# Editing a nanobody against a COQ10 START domain protein

The target is the coenzyme Q-binding protein COQ10 START domain-containing protein from unclassified Gammaproteobacteria.

Target sequence: MYALVNNIEAYPDFLSWCKTAQVTNKSETHLQATIAVEVGKIKQSFSTGNTMRPGRSINMQLVEGPFRFLSGCWRFEPQANQSCQIRLVIEFEFKNKLLKLALSHTFNHIMESMVDAFTRRAVEIYGKR

Starting nanobody, numbered sequentially along the chain: QVQLQESGGGLVQAGGSLRLSCAASGSTFSILAAGWYRQAPGKQREFVAISNDRISEYAGSVKGRFTISRDNAKNTVYLQMNSLEPEDTAVYYCNVFIASSEYWGQGTQVTVSA

Computed backbone of the complex, before any changes:
């Protein structure tokens, strides 16, 4: 699961809301990601600086986008049966009231669906567990 | 290029009504969210009303007197202003989100005489 979530450039292949995904300055513990969202008439992009503990966690902080702030954390907890429990906590606020009303519904849906989307993708790639 | 044309302002006596209009041109995309702000002389611009397809929100000072609405077929936003008071005197600005961008109108003067 960690490797799947950290393979950000593959997001357009299976995330319907993700038009493009680009990664720069990648190392084992840091990268910058730029995500282009396209859902219906909504076209937005944002960038995060990510700090990783390989196999353990991915922390995301806002670099640029329609947000006043955005932060998130993926956690990957190994299980005894070779499975992995994943958790996502995301907090964000849009820059102003207009952006909040325009974008909130779409972005809340995206964020709430993330864990399920990656779980389904893992089944597609690795089979059922 | 998106342009906003505001209209409907002017002089009105206290207790009167006005309807402001803000028409967007130069884009094939619908307005996704819209709002109205106002600025009185010597004061900061303040929030008046905002809406999308689902909800509307108002400043406390105008709630119950003002109504924001829109006609998506005409890409036009309205502010119906009832029971106007001298304190409502200001330049009113529309603010719209279309596709990926935020746009502001040039402002229209509303003057409420005692």
């Amino acid at each position: 699961m960690y490797a799947l979530v950290n393979n950000i450039e593959a997001y357009p292949d299976f995330l319907s809301w993700c038009k493009t995904a680009q990664v720069t300055n990648k190392s084992e513990t840091h990268l910058q990601a730029t995500i282009a969202v396209e859902v219906g008439k909504i076209k937005q992009s944002f960038s995060t600086g990510n700090t990783m503990r390989p196999g353990r966690s991915i922390n995301m902080q806002l670099v640029e986008g329609p947000f006043r702030f955005l932060s998130g954390c993926w956690r990957f907890e190994p299980q005894a049966n070779q499975s992995c429990q994943i958790r996502l906590v995301i907090e964000f606020e849009f820059k102003n009231k207009l952006l909040k009303l325009a974008l909130s519904h779409t972005f809340n849906h995206i964020m709430e669906s993330m864990v399920d989307a990656f779980t389904r993708r893992a089944v597609e790639i690795y089979g059922k567990r | 290029q998106v342009q906003l044309q505001e209209s409907g302002g002017g002089l009105v006596q206290a207790g009167g009504s006005l309807r402001l209009s803000c028409a967007a041109s130069g884009s094939t995309f619908s307005i996704l969210a819209a709002g109205w702000y106002r600025q009185a002389p010597g004061k900061q611009r303040e929030f008046v009303a905002i809406s999308n397809d689902r909800i509307s929100e108002y400043a406390g000072s105008v709630k119950g007197r003002f109504t924001i609405s829109r006609d998506n077929a005409k890409n036009t936003v309205y502010l119906q202003m009832n029971s106007l008071e001298p304190e409502d005197t200001a330049v009113y600005y529309c603010n719209v989100f279309i596709a990926s961008s935020e746009y502001w109108g040039q402002g229209t003067q509303v003057t409420v005489s005692a």

All structures and binding changes here are computed predictions, not experimental observations.

Round 1. The starting nanobody, our first reference, receives L32I+R54K. L32 in CDR1 rests against target K41, and R54 in CDR2 against target H105. The pair is predicted to improve binding and becomes the reference. I32 now meets target A102, K54 has no lasting partner, and binder S100 gains a hydrogen bond to the backbone of target K43. Isoleucine may fit better beside the target helix, although neither edit can be credited alone.

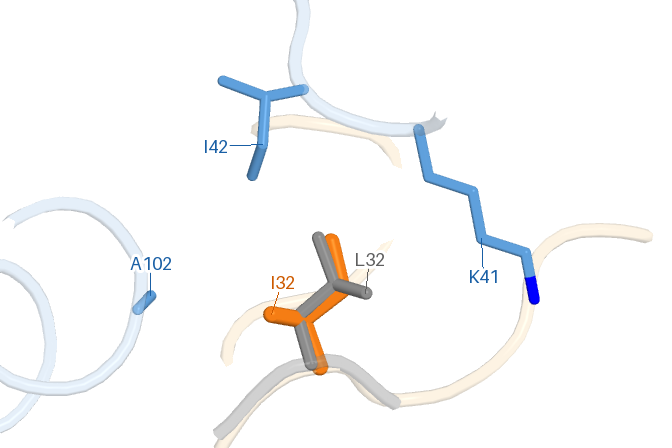
L32I beside target K41, I42 and A102, with the old side chain gray, the new one orange and target residues blue. Only one of the repeated predictions is pictured each time, with dashes for its possible hydrogen bonds; the text follows the consensus of the predictions, so the two can differ.

Round 2. The edits are A34P+S100T. A34 in CDR1 grazes target L98, while S100 in CDR3 lies against target K43, hydrogen-bonds to its backbone and makes a backbone hydrogen bond with target Q44. Computed binding drops sharply, and the reference stays. The model cannot place the variant reliably. Proline may distort the strand beneath CDR1, or threonine's extra methyl group may crowd the target strand.

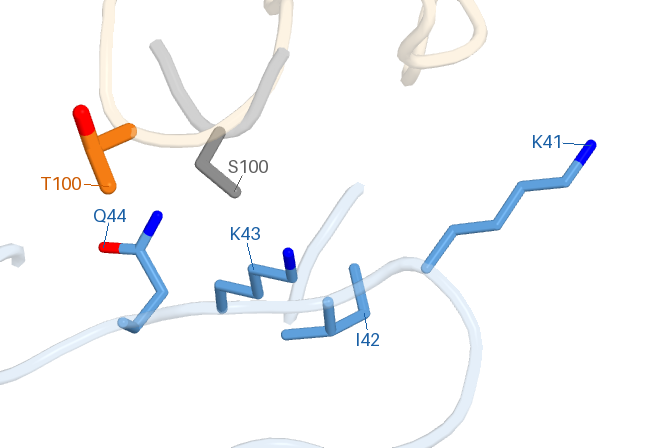
S100T laid onto the earlier design's pose, with target K41, I42, K43 and Q44.

Round 3. E57M+S100I changes a CDR2 glutamate that brushes target K97, along with the serine bonded to target K43 and Q44. The pair is predicted to be strongly deleterious and is dropped. No dependable pose emerges. Both replacements tried at binder position 100 branch close to the backbone, which suggests limited room, but each comes with another edit that could be responsible.

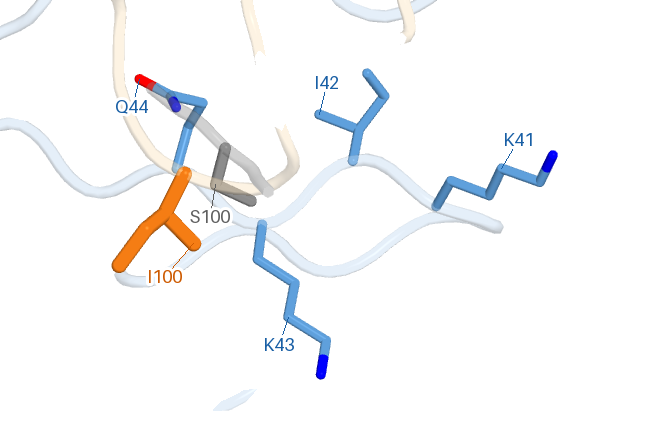
S100I with target K41, I42, K43 and Q44.

Round 4. Next comes S51D+F97I. S51 in CDR2 only skims target L101, whereas F97 in CDR3 nestles among target L98, L99, A102 and L103. By the model, the variant is far less likely to bind, so the reference stands. Its placement is uncertain. Isoleucine may cover the hydrophobic helix less well than an aromatic ring, and aspartate may bring an unwelcome charge near it.

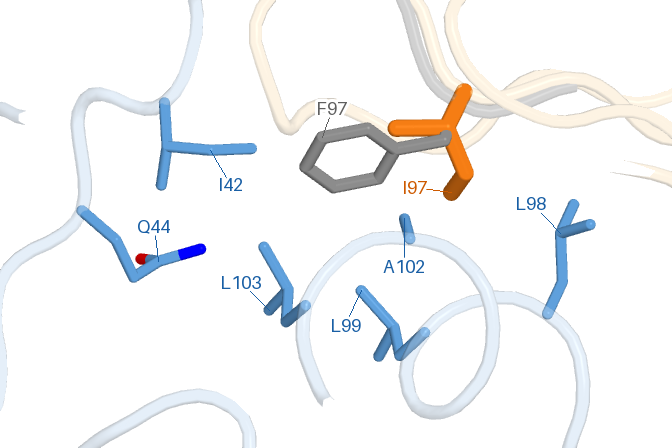
F97I among target I42, Q44, L98, L99, A102 and L103.

Round 5. S30H replaces a CDR1 serine in marginal contact with target K41. The edit is predicted to be neutral and is not kept. H30 finds no steady partner, so there is probably little gained or lost at this edge of the interface.

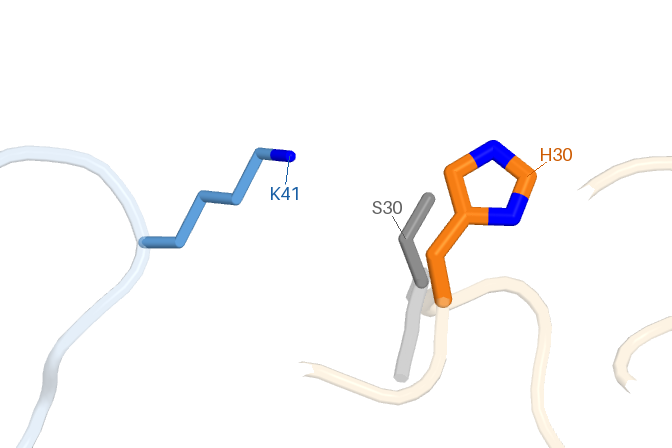
S30H and target K41.

Round 6. I55L alters a CDR2 residue that leans on target L101. Computed binding is about the same, and the reference keeps I55. Leucine touches the same target residue, suggesting that this hydrophobic contact is insensitive to where the side chain branches.

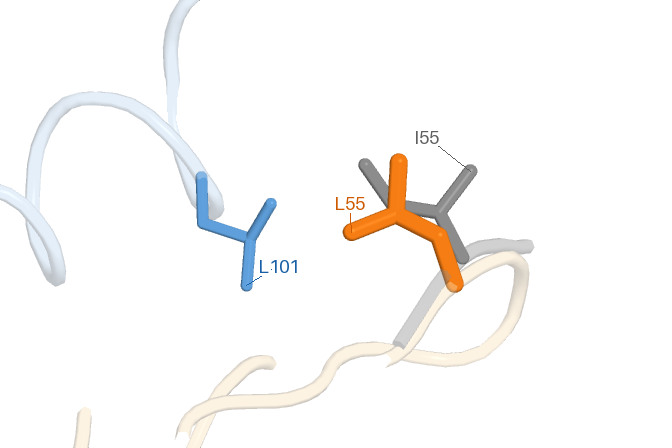
I55L and target L101.

Round 7. E102Q removes the charge from a CDR3 residue that hydrogen-bonds to target N96 and sits against target L98. The edit is predicted to impair binding and is discarded. Q102 retains the hydrogen bond, while its packing shifts to target L99. A carboxylate may be the stronger acceptor here, or its negative charge may suit this lysine-rich part of the target.

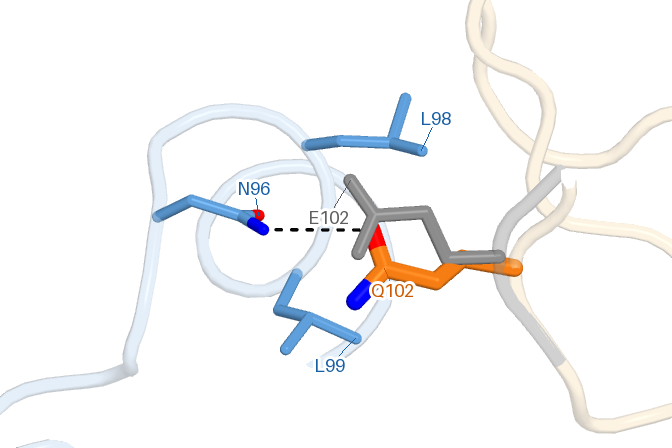
E102Q with target N96, L98 and L99.

Round 8. A34G+N95S shortens two side chains near target L98, which A34 grazes and N95 in CDR3 presses against. Computed binding goes down, leaving the reference in place. G34 and S95 hardly reach that leucine, and binder S100 loses its hydrogen bond to the target K43 backbone. The smaller residues probably leave the leucine less snugly enclosed.

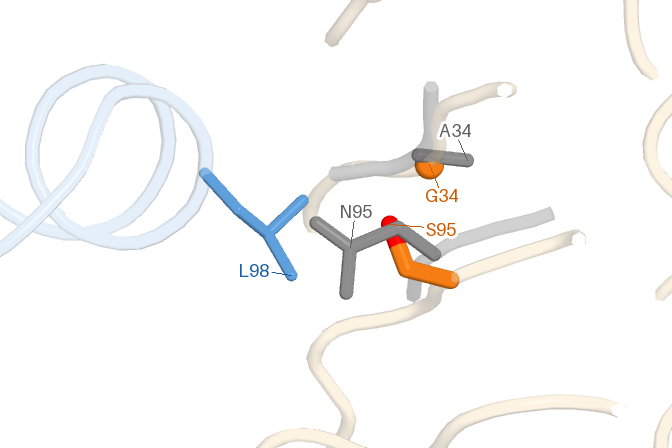
A34G+N95S around target L98.

Round 9. A99R changes a CDR3 alanine that has no persistent contact with the target. The edit is predicted to be beneficial and joins the reference. R99 forms a salt bridge with target E38 and hydrogen bonds to the backbone of target G40 and K41. It also lies along target K43, with a hydrogen bond between their backbones. Arginine seems suited to this site because it is long enough to reach the loop, where its positive tip can engage both a carboxylate and backbone carbonyls.

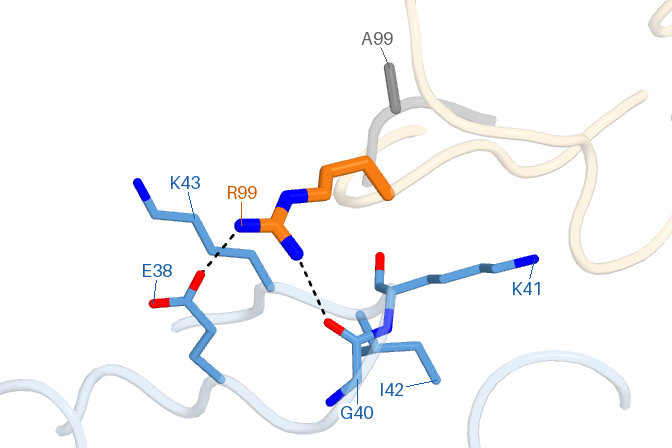
A99R with target E38, G40, K41, I42 and K43.

Round 10. S51G+I55M edits CDR2 near target L101, which S51 skims and I55 contacts more fully. The model finds binding essentially unchanged, and neither edit is retained. G51 and M55 reproduce the earlier contacts. As with leucine, another hydrophobic residue of similar size appears sufficient at binder position 55.

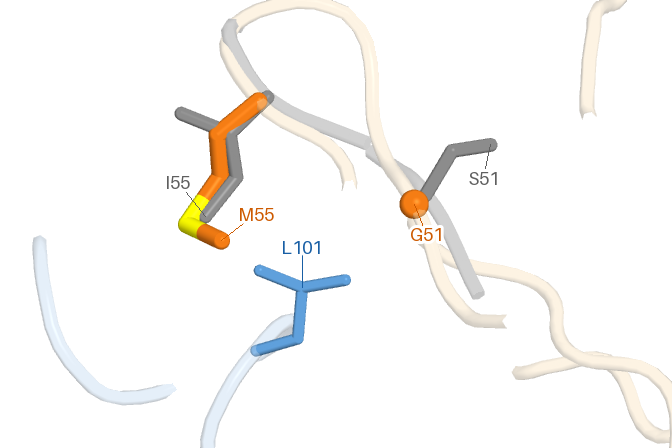
S51G+I55M beside target L101.

Round 11. V96I+F97I changes neighbors in CDR3. V96 scarcely meets target L98, while F97 covers target L98, L99, A102 and L103. The pair is predicted to impair binding severely and is set aside. The model yields no trustworthy complex. Both variants containing F97I behave this way, which points toward a need for the ring, although that edit is never tested alone.

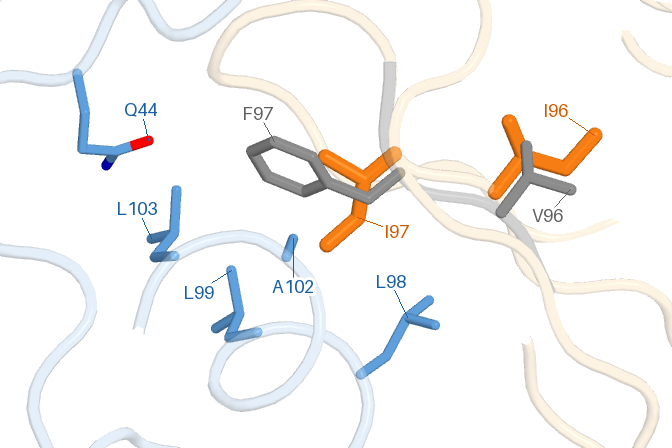
V96I+F97I with target Q44, L98, L99, A102 and L103.

Round 12. The edits are S30P+F97Y. In the current reference, S30 hydrogen-bonds to target K41, and F97 occupies its hydrophobic patch on the target helix. Computed binding goes up, and both edits are carried forward. Y97 preserves the ring's contacts and adds a hydrogen bond to target Q44. P30 rests on target K41, binder I32 loses a contact with that lysine, and binder R99 gains packing against target E38. Tyrosine's hydroxyl may help by reaching the strand, and proline may stiffen CDR1, but their contributions cannot be separated.

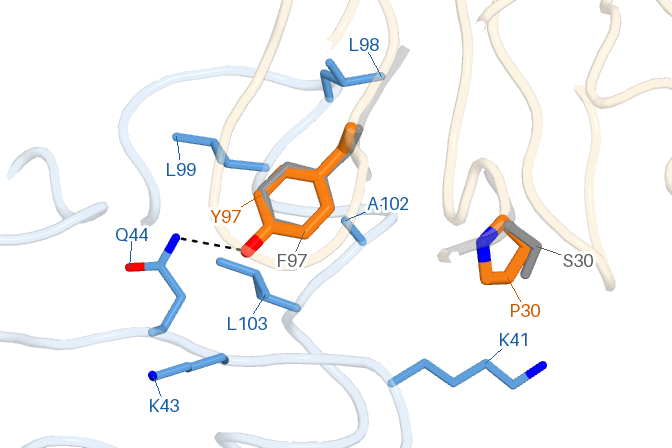
S30P+F97Y with target K41, K43, Q44, L98, L99, A102 and L103.

Round 13. P30Q+R99F replaces the proline against target K41 and the arginine that engages target E38 and G40 through K43. The variant is much less likely to bind, by the model, and the reference holds. Q30 hydrogen-bonds to target K41, but F99 keeps only the packing against target K43. Phenylalanine offers bulk without charge or side-chain hydrogen bonds, so the lost polar network is the likely cause.

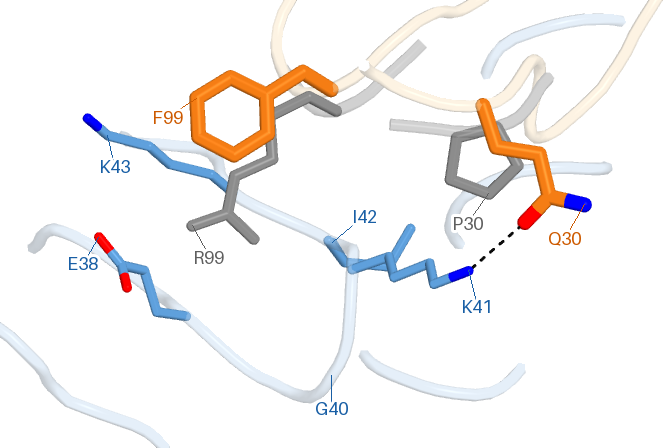
P30Q+R99F with target E38, G40, K41, I42 and K43.

Round 14. P30R+R99T again changes the proline on target K41 and the arginine paired with target E38. The combination is predicted to be deleterious and is not adopted. R30 makes no stable contact. T99 retains the packing and backbone pairing with target K43, but loses the salt bridge and the bonds to the loop. An arginine at binder position 30 apparently cannot stand in for one at 99, even though the net charge is preserved.

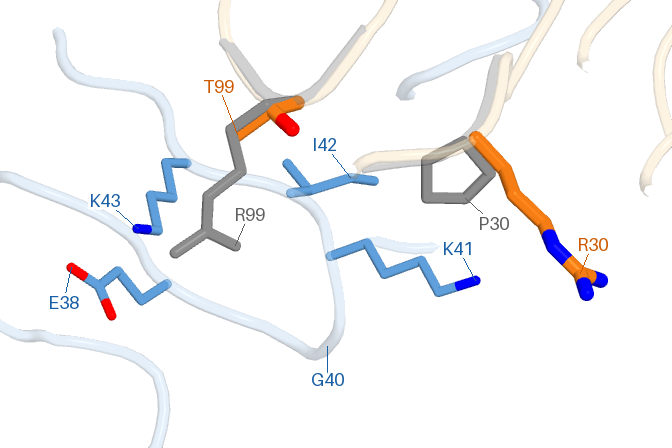
P30R+R99T with target E38, G40, K41, I42 and K43.

Round 15. S51T+R99N alters the serine that skims target L101 and the arginine spanning target E38 to K43. Computed binding falls steeply, so both edits are dropped. T51 remains marginal, and N99 only brushes target K43. Binder S100 trades its packing on target K43 and its bond with target Q44 for a hydrogen bond to the K43 backbone, while binder I32 picks up target K41. Asparagine is polar but uncharged, and probably too short to rebuild arginine's network.

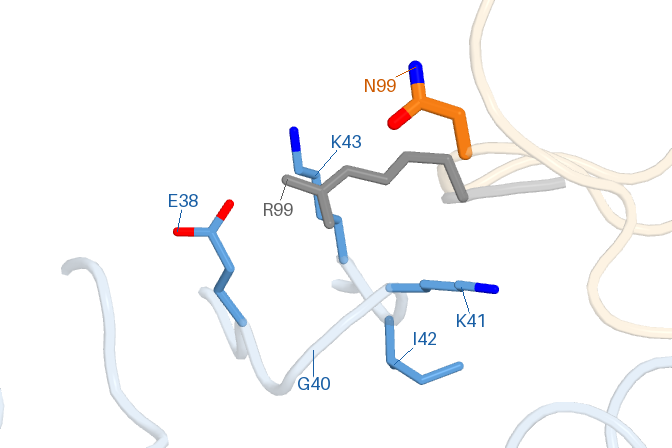
R99N with target E38, G40, K41, I42 and K43.

Round 16. F29W+Y97F enlarges a CDR1 ring that just reaches target K41 and removes the hydroxyl bonded to target Q44. The pair is predicted to be neutral, and the reference is unchanged. F97 keeps the helix contacts without the hydrogen bond, while W29 and binder I32 both settle against target K41. Either that bond is worth little or the added packing offsets its loss.

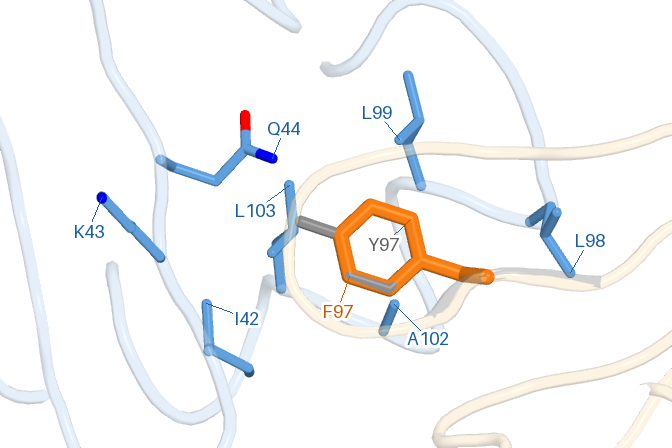
Y97F with target I42, K43, Q44, L98, L99, A102 and L103.

Round 17. Y97F+R99A restores two starting residues, replacing the tyrosine bonded to target Q44 and the arginine bonded to target E38 and the adjoining loop. The edits are predicted to impair binding greatly and are not kept. F97 still covers the helix, but A99 retains only the backbone pairing with target K43. Binder I32 gains contacts with target K41 and I42, evidently too little to compensate. Given round 9, the missing arginine probably accounts for much of the decline.

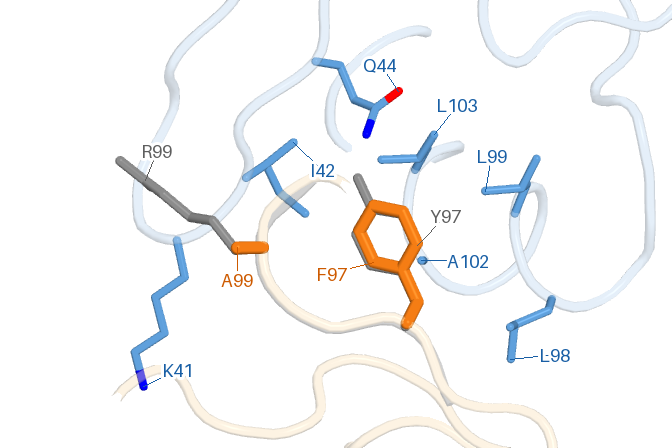
Y97F+R99A with target K41, I42, Q44, L98, L99, A102 and L103.

The best design is the reference from round 12, carrying S30P+L32I+R54K+F97Y+A99R. Its predicted binding is far better than that of the starting nanobody, and its interface is modelled with confidence.

Final sequence: QVQLQESGGGLVQAGGSLRLSCAASGSTFPIIAAGWYRQAPGKQREFVAISNDKISEYAGSVKGRFTISRDNAKNTVYLQMNSLEPEDTAVYYCNVYIRSSEYWGQGTQVTVSA

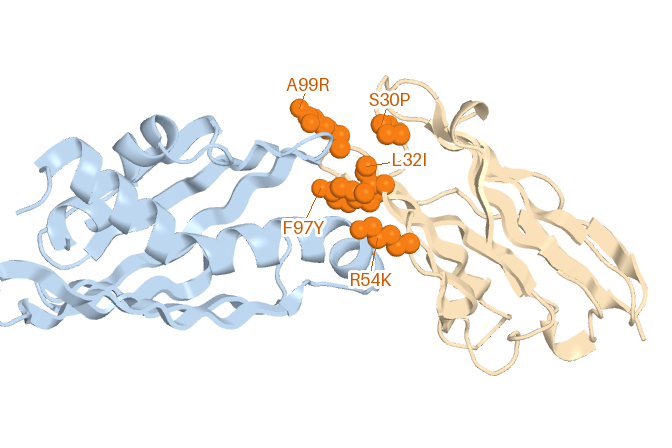
The whole final complex, with the target pale blue, the binder pale orange and side chains that differ from the start as orange spheres.

The predictions favor a binder that covers the target's hydrophobic helix while making polar contacts with the nearby strand and loop. The clearest preference is for arginine at binder position 99, reaching target E38 and the loop backbone. At position 97 they favor an aromatic ring, tyrosine or phenylalanine, over target L98, L99, A102 and L103. Binder E102 is preferred to glutamine beside target N96, and binder N95 and S100 seem worth preserving, though the evidence for these two comes from paired edits.

Binder position 55 accepts isoleucine, leucine or methionine against target L101. Binder P30 and I32 supply compact packing in CDR1, with their individual value unresolved, and binder A33, F47, I50 and N52 line the helix but remain untested. The predictions argue against replacing the arginine at binder position 99 or neutralizing position 102. More tentatively, they discourage losing the ring at 97, branching at 100, placing proline at 34, or shrinking the side chains around target L98.